# Designing a minibinder for an oyster C-type lectin domain

The target is a C-type lectin domain-containing protein from Ostreidae.

Target sequence: MRSVIIVFSIFSSVISQPAPCPHGWVNRGPSCYAFITDVPDGWTEAESFCNLLHSQLVEIETVVEDEFLRVHLMDNKLTGAFWIGMTDILVEGEWVWMSAQTTPHYTNWWPGQPDNYHAEDCASLDSGYSFKWNDAPCLSKINFICEKESSHGEENVIG

Starting binder sequence: MIELDEEEFRKKQYFKALRLFLKAEELVREMFDDEEAEEILSAFRKALKVAKEAENPKEAFKEDALRYLKGKKDKDKNIDIVIKYIEEQ

Every structure and binding effect here is a computed prediction, and none has been measured.

## L18M and R29Y

Problem: What do L18M and R29Y, both in the binder's first helix, do?

Solution: The modelled interaction gets stronger. L18 only grazed the target, whereas flexible M18 settles against target I89 and M98. Y29 trades a salt bridge with target E120 for packing on target H118. Either replacement could explain the gain, and both enter the parent sequence, the design on which subsequent changes are made.

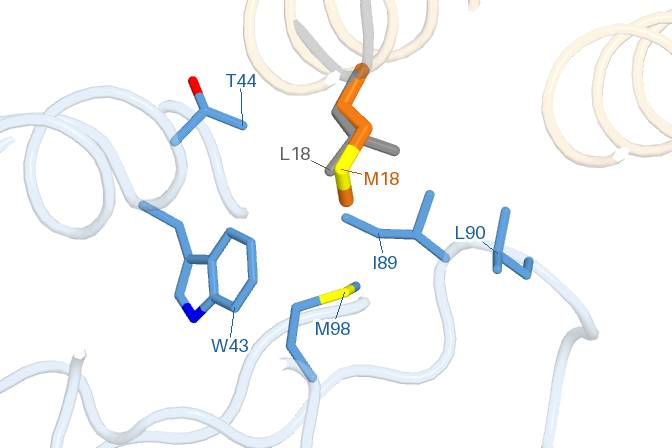
L18M near target W43, T44, I89, L90 and M98, with the old side chain gray, the new one orange and target residues blue. Throughout, dashed lines are the polar contacts of just the one model drawn; a bond that most other predictions lack is treated as absent in the text.

## R19K and R45E

Problem: How does the binder fare with R19K in helix 1 and R45E in helix 2?

Solution: It is a much poorer predicted binder, with no reliable placement on the target. In the parent sequence, R19 forms a salt bridge with target E45, while R45 pairs with target E92 and hydrogen-bonds to the target's I89 backbone. Lysine keeps its charge, so reversing the charge at binder position 45 is the likelier problem.

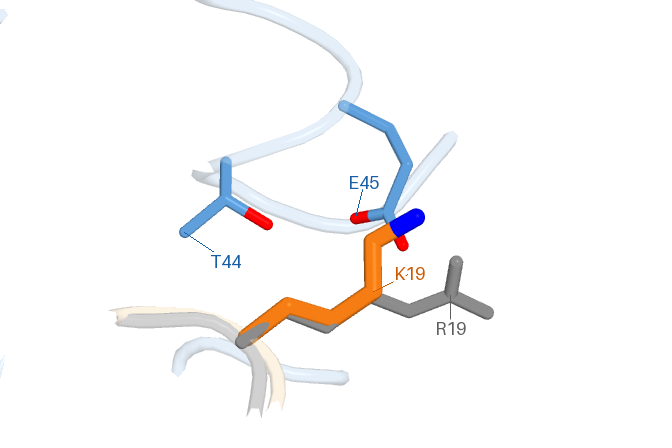
R19K, laid onto the parent's pose, near target T44 and E45.

## K11A and M18V

Problem: What follows from K11A and M18V in helix 1?

Solution: The modelled interaction gets much weaker, and the binding position becomes uncertain. K11 only brushed target N51, but M18 lay against target I89 and M98. Short, branched valine may not reach them, and it also suits helices less well.

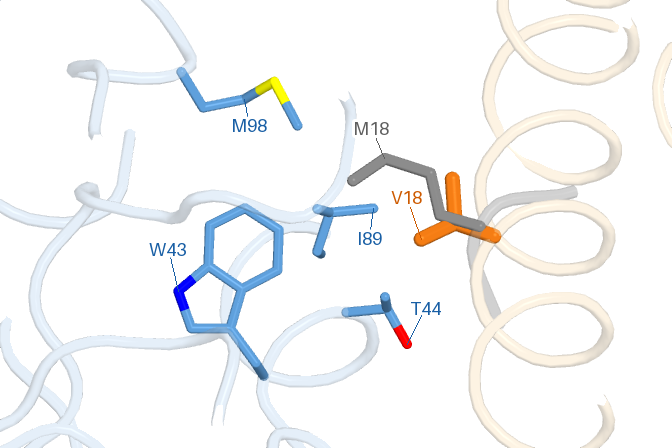
M18V near target W43, T44, I89 and M98.

## F21I and E38K

Problem: What happens with F21I in helix 1 and E38K in helix 2?

Solution: This design is a poorer predicted binder. The F21 ring rested on target I89, whereas I21 merely skims target E120, and binder R45 loses its packing on target L90. Neither residue at binder position 38 makes a lasting contact, so losing the ring is the more plausible cause.

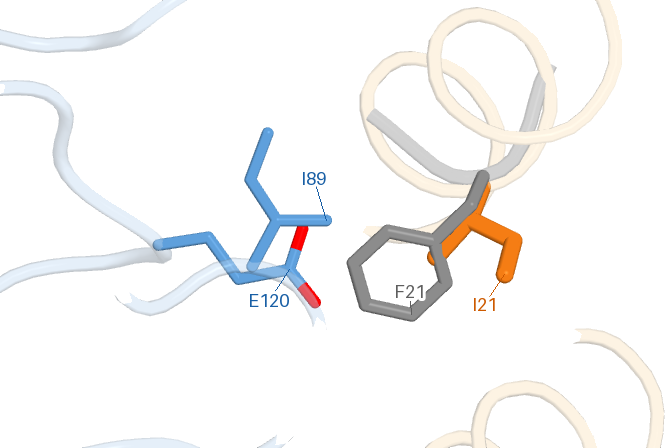
F21I near target I89 and E120.

## L48F and K49E

Problem: How do L48F and K49E in helix 2 affect binding?

Solution: They make the modelled interaction much weaker, leaving no dependable pose. Both original side chains lean on target L90. Phenylalanine may crowd it, or glutamate may be unwelcome on a loop that also carries the target's acidic D88 and E92.

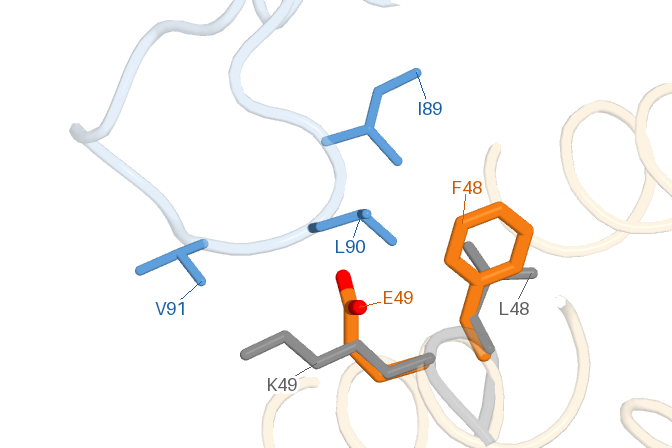
L48F and K49E, laid onto the parent's pose, near target I89, L90 and V91.

## F21N and E25Y

Problem: What is the effect of F21N and E25Y in helix 1?

Solution: The result is a much poorer predicted binder that the model cannot place with confidence. E25Y removes a negative charge near target D121, which might seem helpful, but adds bulk. F21N takes away the nonpolar ring covering target I89. Either could be responsible.

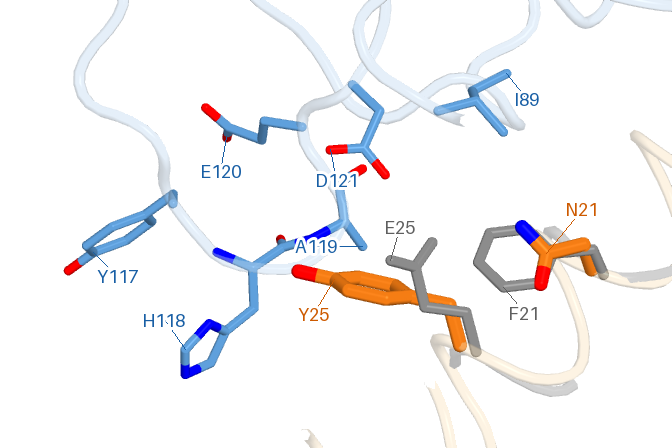
E25Y and F21N, laid onto the parent's pose, near target I89, Y117, H118, A119, E120 and D121.

## Y29R and R45M

Problem: What if Y29R restores the starting arginine while R45M changes helix 2?

Solution: The modelled interaction gets much weaker. R29 gives up the packing on target H118 and hardly reaches target E120. M45 still touches target L90, but loses the salt bridge to target E92 and the hydrogen bond to the target's I89 backbone. Binder F21 also leaves target I89. Nonpolar contact alone seems insufficient at position 45, though Y29R may share the blame.

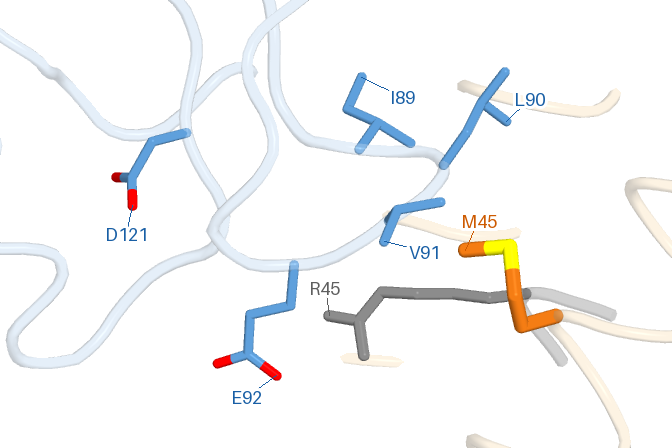
R45M near target I89, L90, V91, E92 and D121.

## K11S and R45K

Problem: What comes of pairing K11S with R45K?

Solution: Together they give a poorer predicted binder. S11, like K11, only brushes target N51. K45 finds a salt bridge with target E120 but loses arginine's contacts with target I89, L90 and E92. This suggests that arginine's branched tip, with its several hydrogen-bond donors, matters beyond its charge.

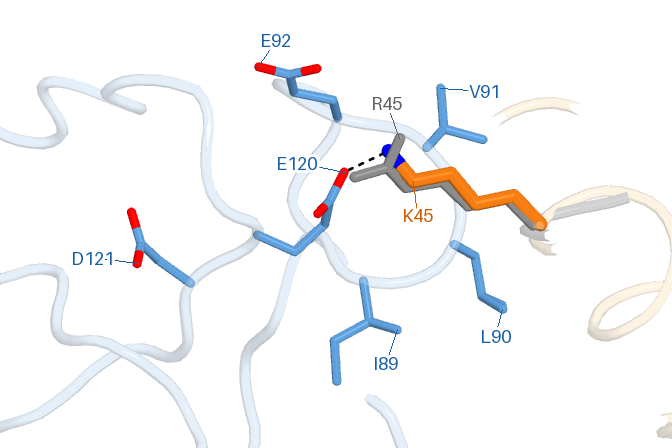
R45K near target I89, L90, V91, E92, E120 and D121.

## R19K and D34T

Problem: How does R19K fare alongside D34T in helix 2?

Solution: The modelled interaction is about the same, and the parent sequence is kept. K19 preserves the packing and salt bridge with target E45, while T34 drops only a faint contact with target H118. Either positive residue appears to serve at position 19, which points to R45E as the cause of the earlier loss.

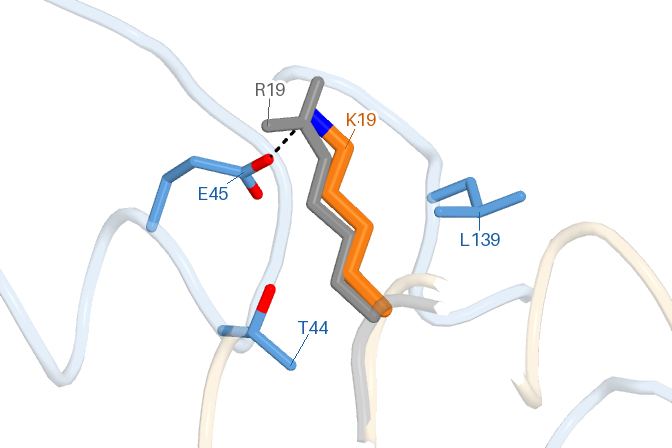
R19K near target T44, E45 and L139.

## Y14D and R45H

Problem: What do Y14D in helix 1 and R45H in helix 2 do?

Solution: The design is a much poorer predicted binder, without a trustworthy pose. Histidine is shorter than arginine and mostly uncharged, so it probably cannot maintain the bonds to target I89 and E92. Y14D may also hurt by placing a charge where tyrosine grazed the target's nonpolar L90.

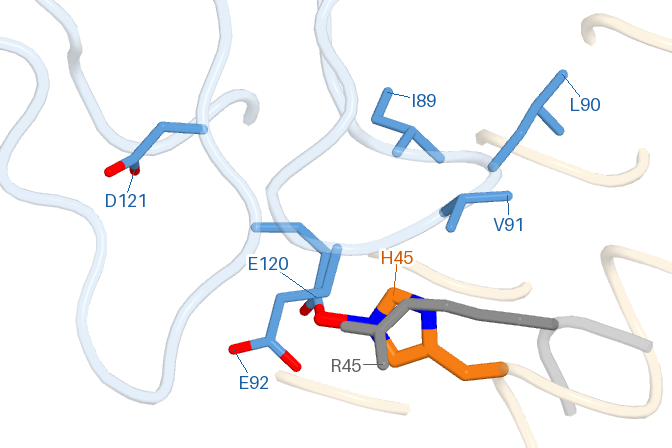
R45H near target I89, L90, V91, E92, E120 and D121.

## F15L and K49R

Problem: What happens with F15L in helix 1 and K49R in helix 2?

Solution: The modelled interaction gets stronger. L15 keeps phenylalanine's contact with target E47 and adds S48 on the same target helix. R49 still lies against target L90, but now also hydrogen-bonds to its backbone and reaches target V91. Both plausibly improve the fit, and both join the parent sequence.

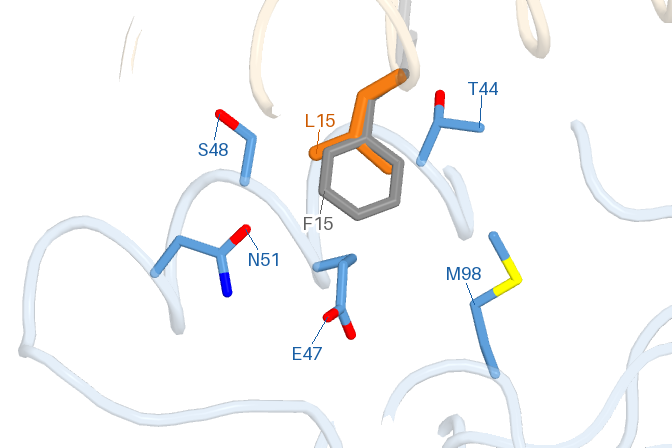
F15L near target T44, E47, S48, N51 and M98.

## L15A and E38P

Problem: How do L15A and E38P change the prediction?

Solution: They yield a poorer predicted binder. Small A15 only skims target T44 and S48, losing leucine's packing, and binder M18 shifts from target I89 and M98 to T44. P38 removes a negative charge near target E92, but proline may also disturb helix 2.

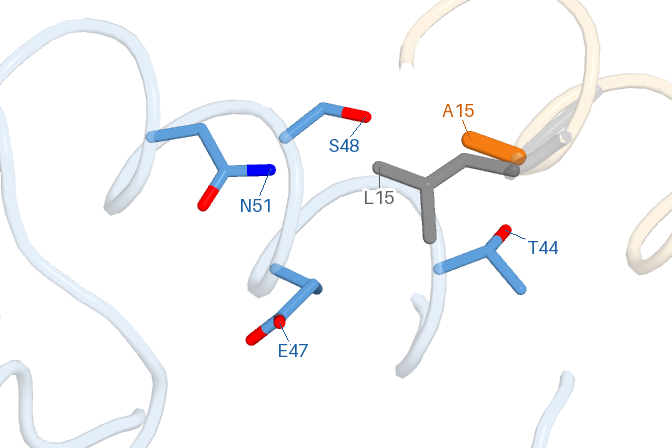
L15A near target T44, E47, S48 and N51.

## Y29L and K52N

Problem: What is the effect of Y29L in helix 1 with K52N in helix 2?

Solution: Predicted binding is essentially unchanged, so the parent sequence stays. L29 sits against target H118 as tyrosine did, suggesting that a ring is optional here. N52 loses lysine's hydrogen bond to target Q101 at no evident cost.

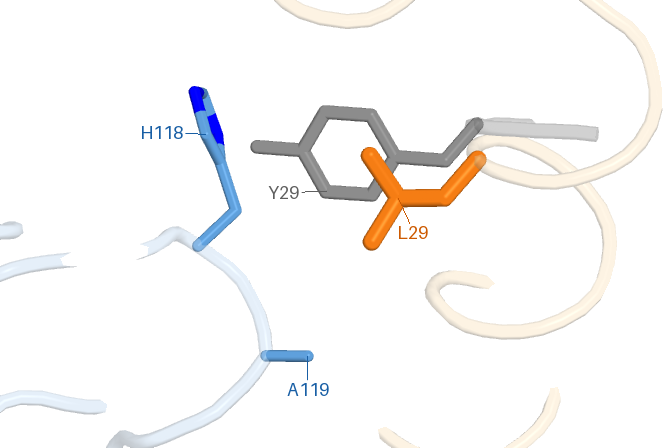
Y29L near target H118 and A119.

## L15N and E26W

Problem: What follows from L15N and E26W in helix 1?

Solution: The modelled interaction gets weaker. N15 exchanges packing on target E47 and S48 for hydrogen bonds to target S48 and N51. W26 loses glutamate's contact with target L139, and binder M18 leaves target I89. The new hydrogen bonds apparently do not repay the lost packing.

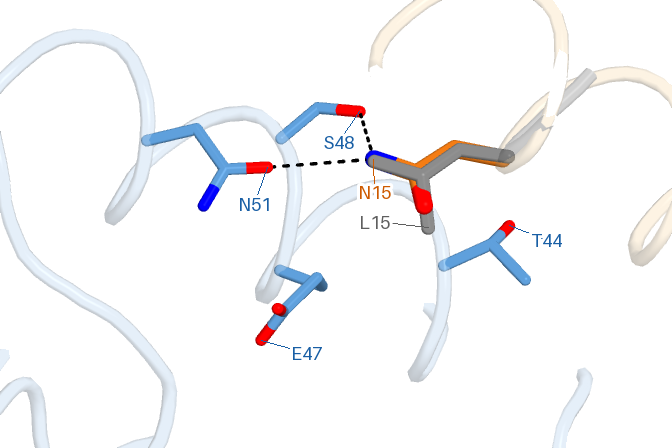
L15N near target T44, E47, S48 and N51.

## K11L and L15E

Problem: How does the binder fare with K11L and L15E?

Solution: It becomes a much poorer predicted binder. L11 loses the contact that K11 makes with target N51 in this parent sequence. E15 hydrogen-bonds to target S48 and N51, yet binder M18 leaves target I89 and M98, and binder K23 leaves target L139. A negative charge near target E47 may be displacing helix 1.

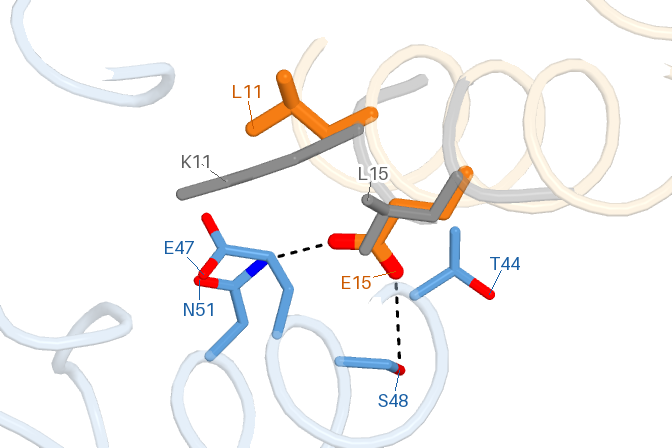
L15E and K11L near target T44, E47, S48 and N51.

## F21N and R49L

Problem: What comes of combining F21N with R49L?

Solution: The modelled interaction gets weaker. N21 swaps packing on target I89 for a hydrogen bond to target E120. L49 still touches target L90 but loses the backbone hydrogen bond and the contact with target V91. Binder R45 also releases the target's I89 backbone, so both replacements may loosen the hold on this loop.

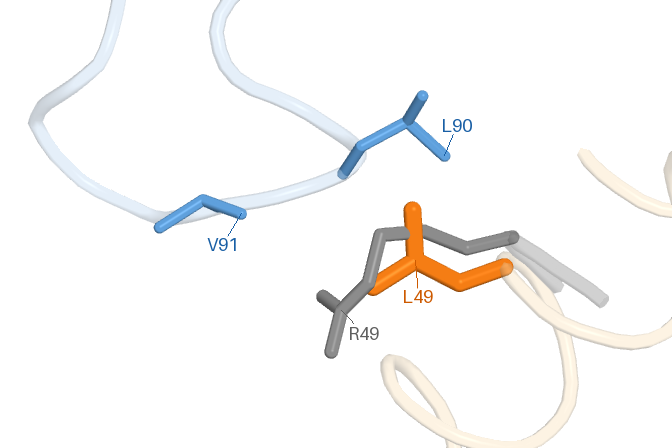
R49L near target L90 and V91.

## Y14F and K75Y

Problem: What do Y14F in helix 1 and K75Y in a binder loop do?

Solution: This design is a better predicted binder. Y14 only grazed target L90 and M98, whereas F14 packs against L90, perhaps fitting this nonpolar surface better without the hydroxyl. Position 75 has no lasting target contact before or after, so contacts cannot explain any contribution it makes. Both replacements pass into the parent sequence.

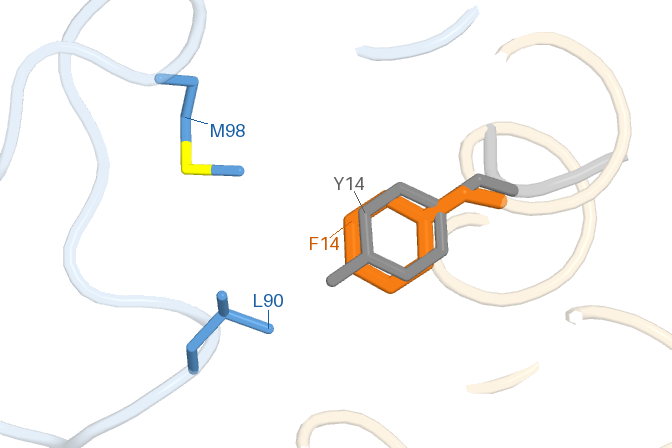
Y14F near target L90 and M98.

## E6K and K11H

Problem: What happens with E6K and K11H in helix 1?

Solution: The modelled interaction stays about the same, and neither replacement is kept. Position 6 has no lasting target contact either way. H11 gains a hydrogen bond to target N51, which K11 does not steadily touch in this parent sequence, but it brings no evident benefit.

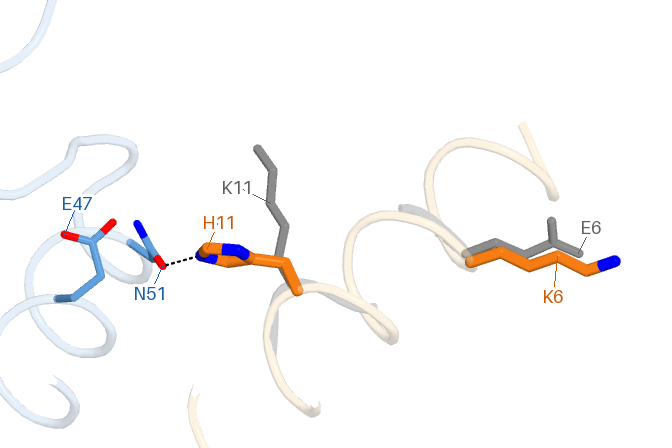
K11H and E6K near target E47 and N51.

## The resulting design

The best design carries Y14F, F15L, L18M, R29Y, K49R and K75Y. It is a much better predicted binder than the starting sequence, and its interface is modelled with confidence.

Final binder sequence: MIELDEEEFRKKQFLKAMRLFLKAEELVYEMFDDEEAEEILSAFRKALRVAKEAENPKEAFKEDALRYLKGKKDYDKNIDIVIKYIEEQ

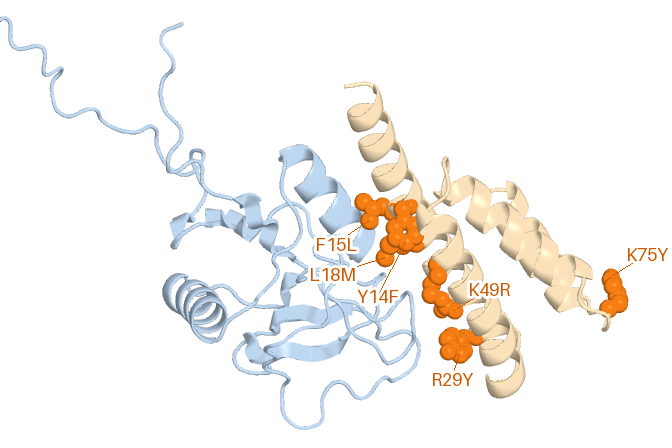
The whole final complex, with the target pale blue, the binder pale orange and side chains that differ from the start as orange spheres.

## What this target wants from a binder

The predictions favor nonpolar side chains around the target's I89 and L90. Binder M18, F21 and L22 cover I89, while binder F14 and L48 cover L90. M18 also reaches target W43 and M98, and L22 reaches target C138 and L139, with binder K23 and E26 flanking L139.

They also favor arginine at binder positions 45 and 49, where it hydrogen-bonds to the backbone of the same target loop. R45 additionally forms salt bridges with target E92 and D121, and every design that replaces it is a poorer predicted binder.

Elsewhere, the models prefer medium-sized, nonpolar leucine at binder position 15, against target E47 and S48. They accept arginine or lysine at 19, facing target E45, and tyrosine or leucine at 29, against target H118.

The predictions argue against acidic residues at binder positions 14, 15, 45 and 49, against shortening the side chains at 15, 18 and 21, and against trading packing for hydrogen bonds at 15 and 21. Because replacements come in pairs, each preference for a single position remains an inference.